Q: The target is histidyl-tRNA synthetase from bacteria, the enzyme that joins histidine to its tRNA; the chain here may be a single domain of it. The binder is a small helical protein of 78 residues. What does the site look like?
Target sequence: MKYKRLPKEELNNLEKEFIEFLVINGISAEDWIKIKDEEHETAEDLIDQFSDVVWEGVLRKTNYLVKLENQIAYYFKCDPDDIHLIRVTEVNGKAIQEVASKKYIKVRETEIFEMIENGCEISDSNSYEMLSQ
Starting binder sequence: MIDDLSFSPELRRYIERLIRFLRSGDLRRDHPAYRRVLRAVKRELRRAGHSRVEIYDYLMELVRIYGSDEYLEFLRQL

The two are predicted to dock like this:
Amino acid sequence: MKYKRLPKEELNNLEKEFIEFLVINGISAEDWIKIKDEEHETAEDLIDQFSDVVWEGVLRKTNYLVKLENQIAYYFKCDPDDIHLIRVTEVNGKAIQEVASKKYIKVRETEIFEMIENGCEISDSNSYEMLSQ
Amino acid sequence: MIDDLSFSPELRRYIERLIRFLRSGDLRRDHPAYRRVLRAVKRELRRAGHSRVEIYDYLMELVRIYGSDEYLEFLRQL
């Protein structure tokens, strides 16, 4: 498993996509009935495979991350080869902006996944692009 | 990104058969034939140099565009 299994709530929200996943994996309706009812380990493996596919799609479309801690806000722009940071810290009653950039060390999607696992949330472009002006 | 303009004649024929299966929703009646065509499409796309992720995205797009709502809804109810 490359990433991690989706929570049941997310799996329920993706029922149509899971059905499409069965189709492109050559799993018939009869196969699926048997797997659901009699082959629970196989069903779990299919759910794990589907979860990795969903994560890959989400991560490939992720262009911004945010992490908010007490008085520090981290805004990330996830470009194809580089990740850019704007860090906003309150020091002595005023906001200080610091910028940094680095190249990805691992595959881009793997690094974004690890950042999410460590408390980042997927965001839109608004905060980062407004701060970078 | 998979560009259909570069497909070999053999791959185009497999893709056309795959699309006919998807549009009809008749995957259930002759699923072994569908599975053979699906396997051939995946094989030929890999031979053309496409990654597993690119092939997945392409096939999901085909299902989204051509997939019969009747069969997909039947599967969902199971």

A: The site is mostly helical, with a short loop at G26, I27 and S28. It mixes greasy target residues (I19, F21, V23, I24, A29, W32, I33) with acidic ones (E15, E17, E20, E30, D31, E56) and a few basic ones, K36 and R60. The starting binder covers it with helices 2, 3 and 4. Its L38, Y56, L59 and M60 gather around target I24, while R28 and R35 form salt bridges with target E30 and D31. Structures and outcomes alike are computed here; no experiment has tested any of them.

Q: Trial 1 is F to M at position 74, in helix 4. Classify its effect on binding to the target as increased, decreased or unchanged.

A: Increased, by prediction, so this variant becomes the reference. F74 rests against target A29, and M74 does the same. Both side chains are large and nonpolar, and the listed contacts don't explain the gain.

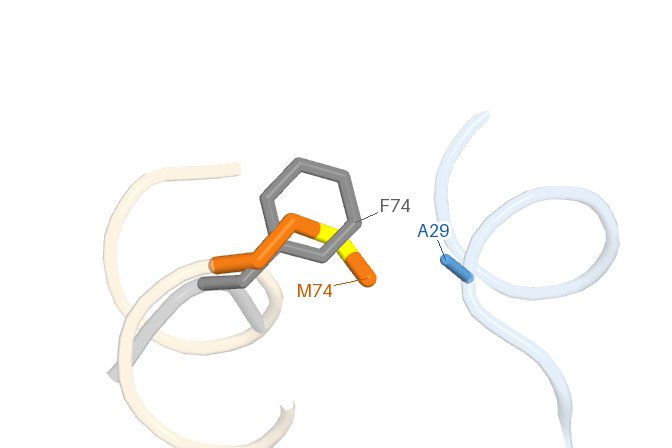
F to M at position 74, beside target A29: the old side chain is gray, the new one orange and the target residue blue. Only one of the repeated predictions is pictured each time, with dashes for its possible hydrogen bonds; the description keeps to bonds found in a majority of the models.

Q: Trial 2 makes two changes in helix 2: Y to F at position 34 and L to Q at position 38. Does the variant gain or lose affinity for the target?

A: It is predicted to lose a great deal of affinity, and the reference stays. Y34 hydrogen-bonds to the backbone of target V23, and L38 sits against target I24 and N25. The model can't place the variant reliably, so its new contacts are unknown. F lacks the hydroxyl that Y uses for hydrogen bonding, and Q puts a polar group where a greasy one was; either could plausibly hurt, and the trial can't separate them.

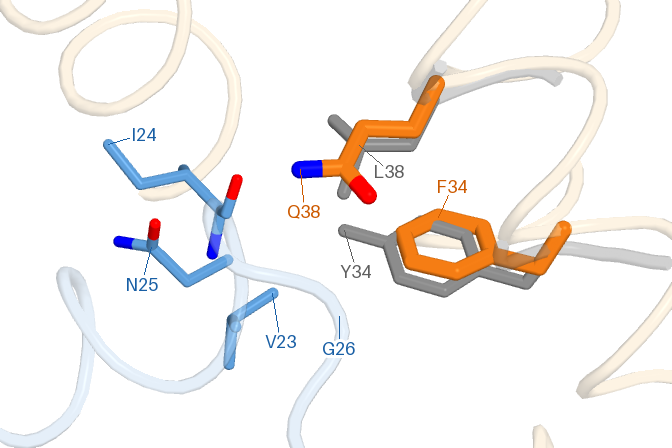
Y to F at position 34 and L to Q at position 38, laid onto the earlier design's pose, near target V23, I24, N25 and G26.

Q: Trial 3 is L to V at position 59, in helix 3. Does it hurt the binder's binding?

A: Yes, the models expect severe harm, and the reference is kept. L59 packs against target I24 in the middle of the greasy patch. With V59 the predicted pose is too uncertain to read. V is shorter than L, so it probably fills the space beside I24 less well.

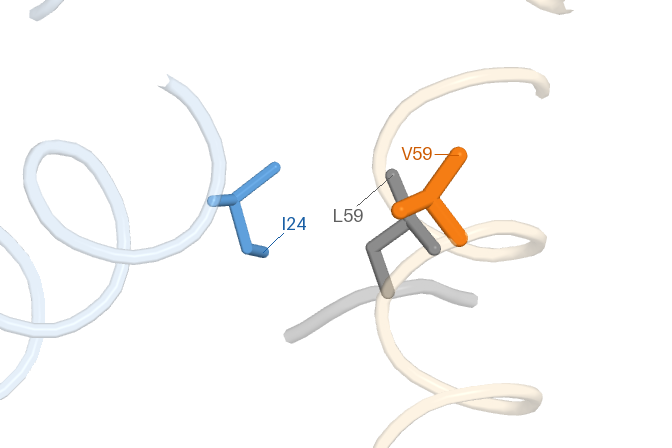
L to V at position 59, beside target I24.

Q: Trial 4 pairs M to I at position 60, in helix 3, with L to Y at position 72, in helix 4. How would you classify the effect on binding: increased, decreased or unchanged?

A: Decreased, and by a wide margin in the predictions; the reference doesn't move. M60 touches target E17, E20 and I24, and I60 keeps only the last two. L72 is just in reach of target I19 and V23, whereas Y72 settles on K16 and I19 and hydrogen-bonds to E20. Meanwhile binder H31, in helix 2, lets go of target G26, I27 and S28. The bulkier Y may disturb the fit despite its new contacts, but the two changes can't be told apart.

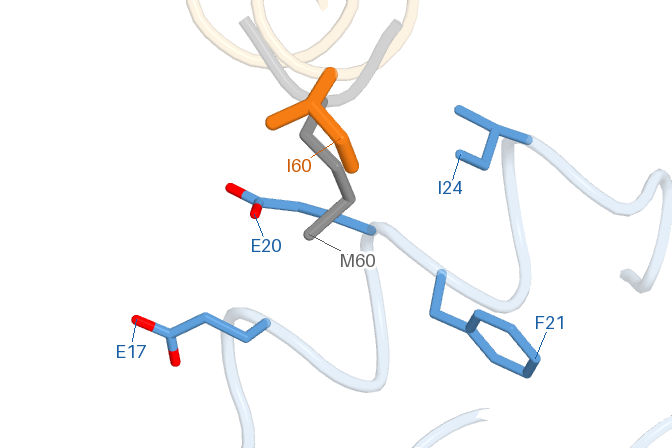
M to I at position 60, near target E17, E20, F21 and I24.

Q: Trial 5 is L to F at position 38, in helix 2. Is affinity for the target gained or lost?

A: Lost, and heavily, according to the prediction, so the reference stands. L38 lies against target I24 and N25. F38 gives no pose that can be trusted. F is greasy too, but it is a bulkier ring, which may not fit the space that L fills.

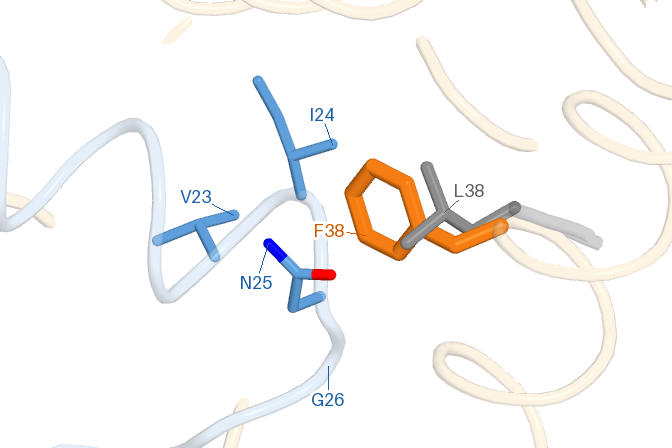
L to F at position 38, near target V23, I24, N25 and G26.

Q: Trial 6 is L to I at the same position, 38. Does that hurt binding?

A: Yes, again by a large predicted margin, and the reference is unchanged. The starting contacts are the same, target I24 and N25, and again the modelled pose is unreliable. I matches L in size and greasiness but branches differently, so shape probably matters here as well as polarity.

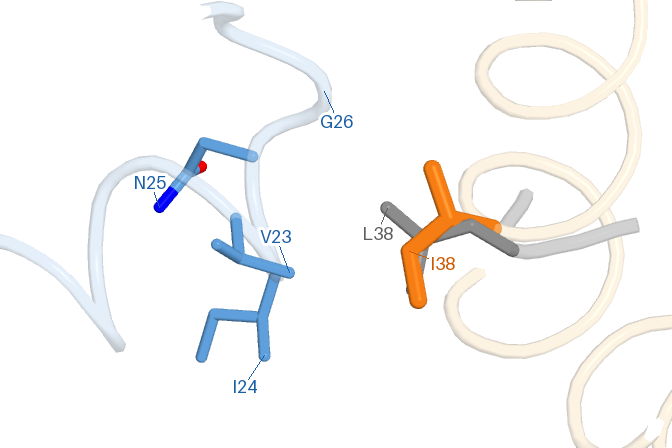
L to I at position 38, near target V23, I24, N25 and G26.

Q: Trial 7 is V to Y at position 53, in helix 3. Classify the effect: increased, decreased or unchanged?

A: Increased, the models predict, and the variant is the new reference. The binder's V53 touches target E56 and R60; Y53 holds both and adds target V53 and G57. Nearby, binder E54 forms a salt bridge with R60, and Y56 hydrogen-bonds to N25. Some contacts elsewhere go, including M74 on A29. The likely reason for the gain is reach: a large aromatic side chain covers more of this edge than a small V.

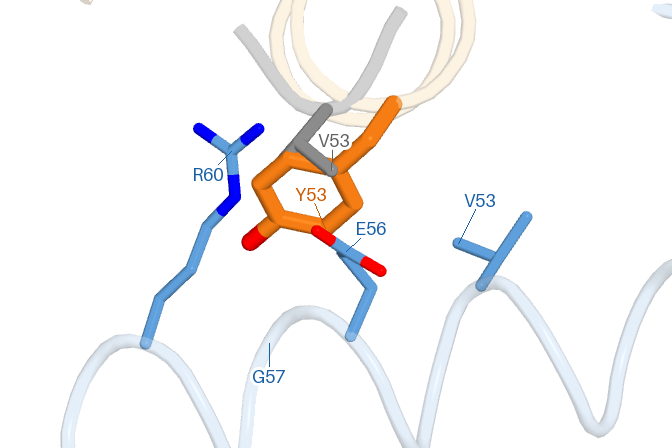
V to Y at position 53 of the binder, near target V53, E56, G57 and R60.

Q: Trial 8 is A to L at position 48, in helix 2. Does the variant gain or lose affinity for the target?

A: Neither; affinity is predicted to be about the same, and the reference is retained. Neither A48 nor L48 has a lasting contact with the target. Extra greasy bulk presumably does little for binding where there is no target surface to meet it.

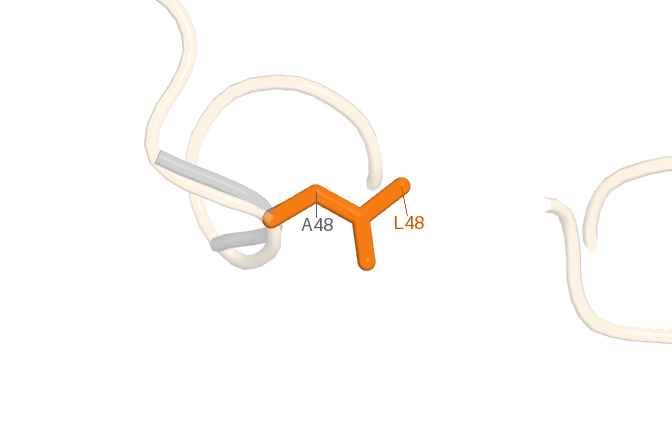
A to L at position 48, with no target residue close enough to be drawn.

Q: Trial 9 joins Y to N at position 56, in helix 3, with L to I at position 78, in the loop at the binder's end. Does the pair hurt binding?

A: No, it is predicted to help, and the pair enters the reference. Y56 touches target F21, I24 and V53 and hydrogen-bonds to N25; N56 keeps only I24. At the other end, L78 meets only A29, while I78 also reaches W32 and I33, and its backbone hydrogen-bonds to K36. R76 regains its contact with E15. The wider greasy contact at position 78 may outweigh what position 56 gives up, but the changes came together, so neither can claim the gain.

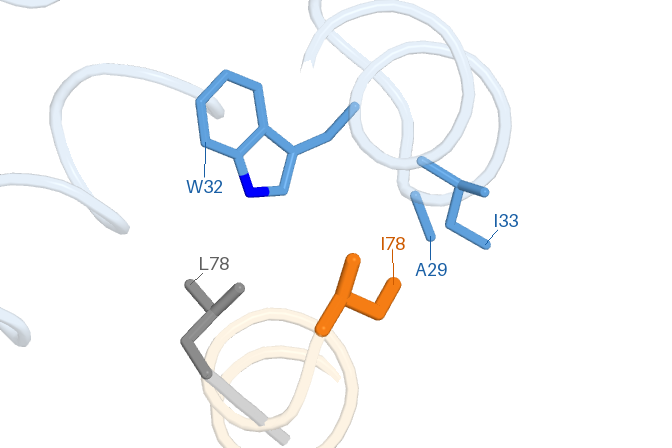
L to I at position 78, with the old binder laid onto the new pose, near target A29, W32 and I33.

Q: Trial 10 combines L to K at position 75, in helix 4, with I to L at position 78. Is binding increased, decreased or unchanged?

A: Unchanged, or close to it, in the prediction; the reference holds. L75 packs on target I19, A29 and W32, and I78 on A29, W32 and I33, yet neither K75 nor L78 keeps a steady contact. H31 and R35 lose contacts as well, including R35's salt bridge with D31. Binder R29 picks up D31 and I35 instead, which may make up part of the loss.

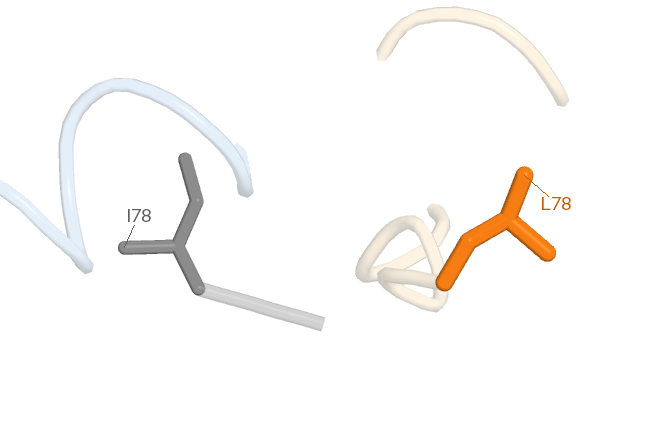
I to L at position 78, with the old binder laid onto the new pose and no target residue close enough to be drawn.

Q: Trial 11 is L to V at position 72, in helix 4. Does it gain or lose affinity?

A: It is predicted to lose affinity, so the reference remains. L72 only grazes target I19 and V23, and V72 grazes I19 alone. H31 also loses G26, though L38 and Y71 pick up contacts with N25 and V23. The shorter V probably leaves a little greasy surface uncovered.

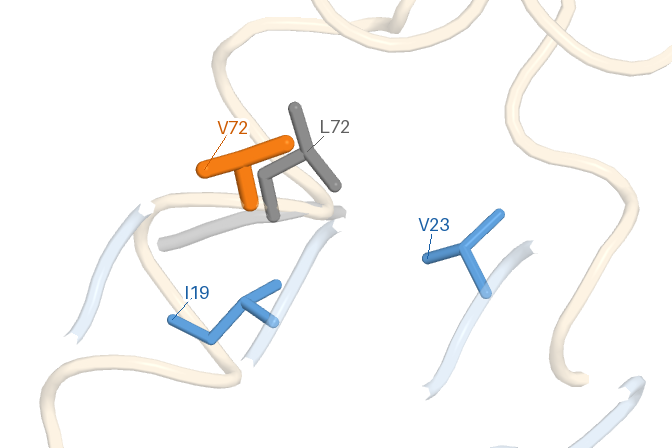
L to V at position 72, near target I19 and V23.

Q: Trial 12 changes two arginines: R to I at position 35, in helix 2, and R to Q at position 76, in helix 4. Does this hurt the binder's binding?

A: Yes, binding is predicted to weaken, and the reference is kept. R35 pairs with target D31 and R76 with target E15, both as salt bridges. I35 still packs on G26 and Q76 on I19, but both salt bridges are gone. Losing two positive charges beside acidic residues is a likely cause, though the trial doesn't show which matters more.

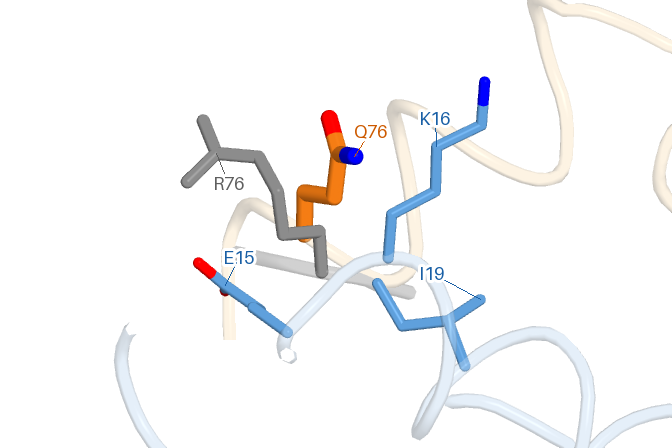
R to Q at position 76, near target E15, K16 and I19.

Q: Trial 13 puts L to F at position 38 again, now on the updated reference. How does binding change: increased, decreased or not at all?

A: Decreased, with another large predicted drop, and the reference stays put. This time the pose can be read. L38 packs on target I24, and F38 packs on both V23 and I24. Yet H31 loses G26 and S28, and Y34 loses its hydrogen bond to the backbone of V23. The larger ring may crowd its neighbors, so more contact at one position doesn't mean a better interface.

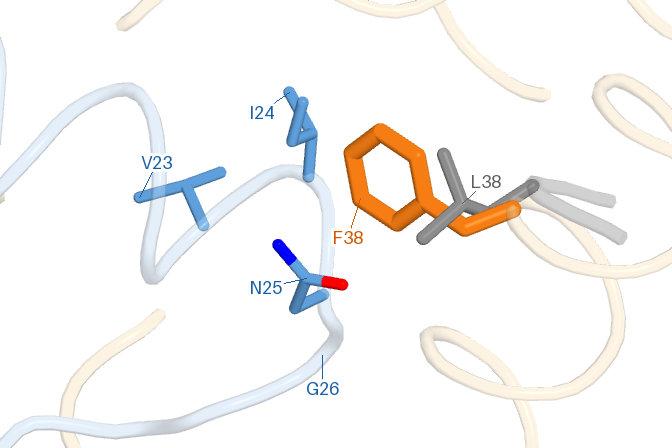
L to F at position 38 on the updated reference, near target V23, I24, N25 and G26.

Q: Trial 14 makes L to I at position 75 and I to S at position 78. Does the variant gain or lose affinity?

A: Neither, to a close approximation; predicted affinity barely differs, and the reference is not replaced. I75 keeps target I19 and A29 but drops W32. S78 gives up its greasy contacts with A29, W32 and I33, yet its backbone still hydrogen-bonds to K36. That surviving bond may soften the loss, since it doesn't depend on the side chain.

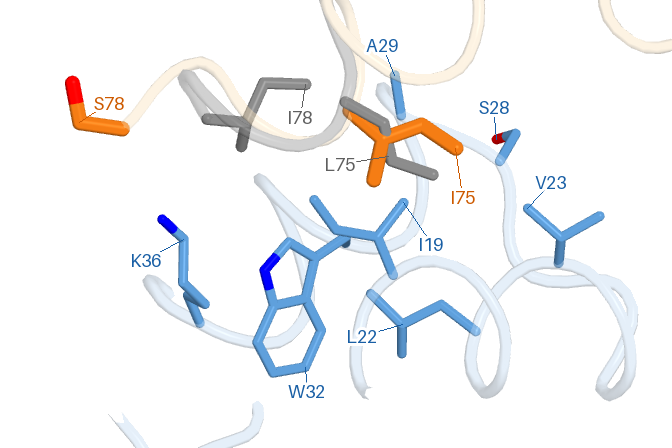
L to I at position 75 and I to S at position 78, near target I19, L22, V23, S28, A29, W32 and K36.

Q: Trial 15 is L to K at position 75, this time alone. Does it hurt binding?

A: No, binding is predicted to be essentially unchanged, and the reference carries on. K75 has none of L75's contacts with I19, A29 and W32. The binder shifts on the target: R29 gains D31 and I35, while R35 loses its salt bridge with D31. A charged side chain suits a greasy patch poorly, so the shift may be what keeps the balance.

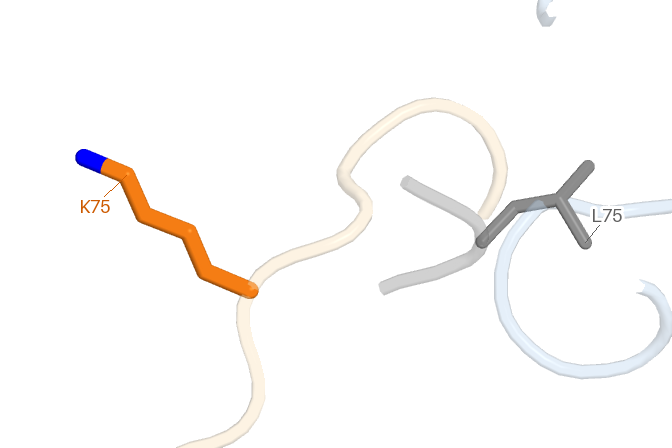
L to K at position 75, with the old binder laid onto the new pose and no target residue close enough to be drawn.

Q: Trial 16 is R to M at position 64, in helix 3. Classify its effect on binding as increased, decreased or unchanged.

A: Decreased, the models say, leaving the reference in place. R64 packs on target E20 and forms a salt bridge with it; M64 scarcely meets E20. M carries no charge, so the loss of that pairing is the likely reason. Binder D30 also ends up near target D31, placing two negative charges close together.

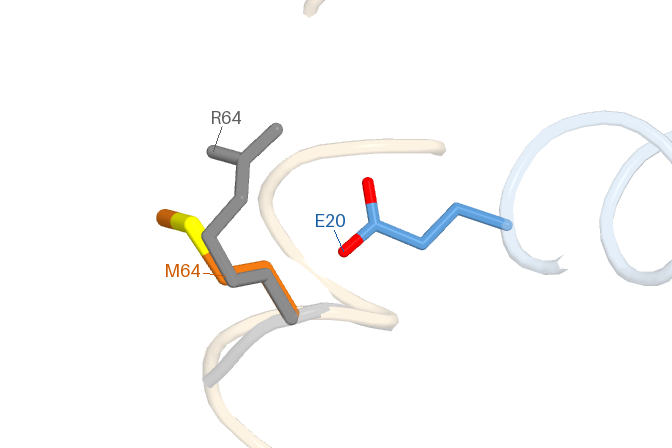
R to M at position 64, beside target E20.

Q: Trial 17 combines L to S at position 38 with I to M at position 78. Is affinity gained or lost?

A: Lost, with a large predicted fall, and the reference survives. S38 hardly reaches target I24, which L38 packs against. M78 gives up A29, W32 and I33 for faint contact with E15 and K36. S is small and polar, a poor stand-in for L on a greasy surface, but the share of each change is unknown.

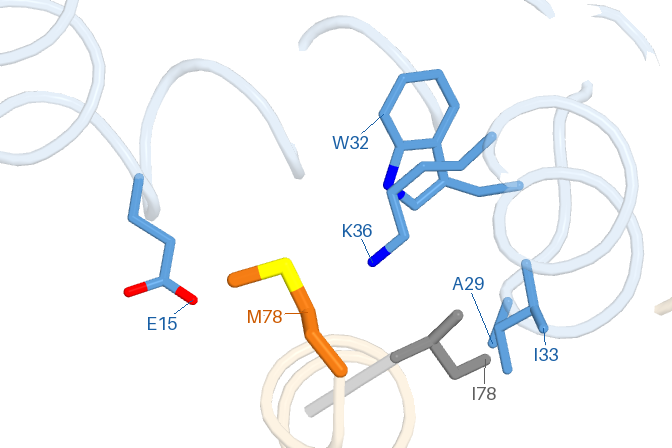
I to M at position 78, near target E15, A29, W32, I33 and K36.

Q: Trial 18 is R to E at position 76, in helix 4. Does it hurt the binder's binding?

A: Yes, predicted binding is weaker, and the reference stays as it is. R76 packs on target E15 and I19 and forms a salt bridge with E15. E76 has no steady contact. Its negative charge would be expected to repel E15 rather than attract it.

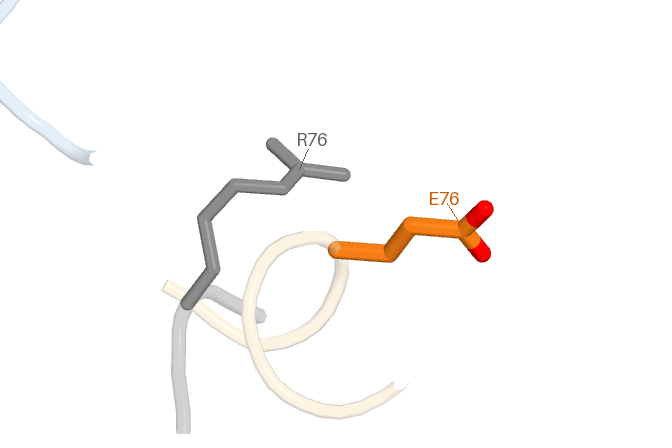
R to E at position 76, with the old binder laid onto the new pose and no target residue close enough to be drawn.

Q: Trial 19 is L to I at position 72. Would you call binding increased, decreased or unchanged?

A: Decreased in the prediction, so the reference is kept. I72 actually packs on target I19 more firmly than L72 does. Elsewhere, H31 loses G26, R76 loses its packing on E15, and I78 loses W32. These losses fit the result, but the contacts don't show why so mild a change brings them about.

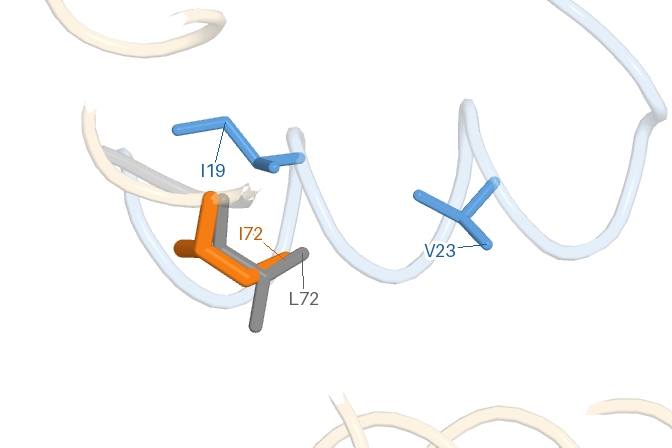
L to I at position 72, near target I19 and V23.

Q: Which design is best overall, then?

A: The reference set in trial 9. It carries M74, Y53, N56 and I78, and it is predicted to bind far better than the starting design.
Final binder sequence: MIDDLSFSPELRRYIERLIRFLRSGDLRRDHPAYRRVLRAVKRELRRAGHSRYEINDYLMELVRIYGSDEYLEMLRQI

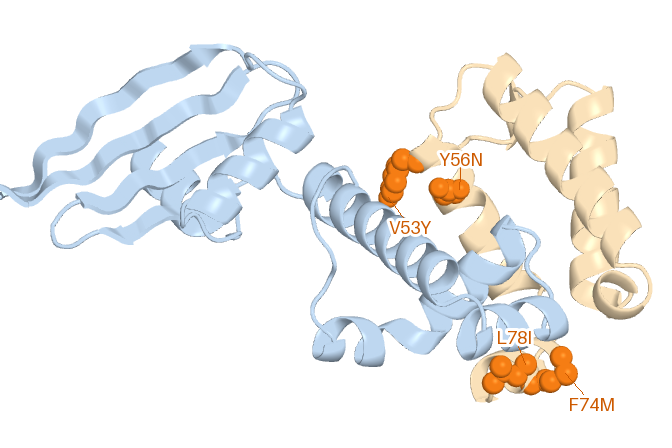
The whole final complex, with the target pale blue, the binder pale orange and the side chains that differ from the start shown as orange spheres.

Q: What does this target want from a binder?

A: The predictions favor a greasy center ringed by positive charge. Around target I24, they favor L at positions 38 and 59. At 38, F and I each fail alone, and Q and S fail in pairs; at 59, only V was tried. M60 and Y34 also look worth keeping, though each was changed only alongside another residue.

At the rim, they favor R at 64 and 76, facing target E20 and E15. R35, facing D31, probably belongs with them, but it was tested only together with 76. Avoid neutral or negative replacements there.

A large aromatic such as Y is favored at 53, along target E56, G57 and R60. M is favored over F at 74, for reasons the contacts don't reveal. N56 and I78 are favored as a pair, with their separate shares unknown.

L72 makes little contact, yet V and I both do worse there. Position 75 is more forgiving, since K costs almost nothing, and 48 lies away from the target, where added bulk brings no predicted benefit. Above all, judge the whole interface: a side chain that gains contacts of its own can still cost the binder more elsewhere.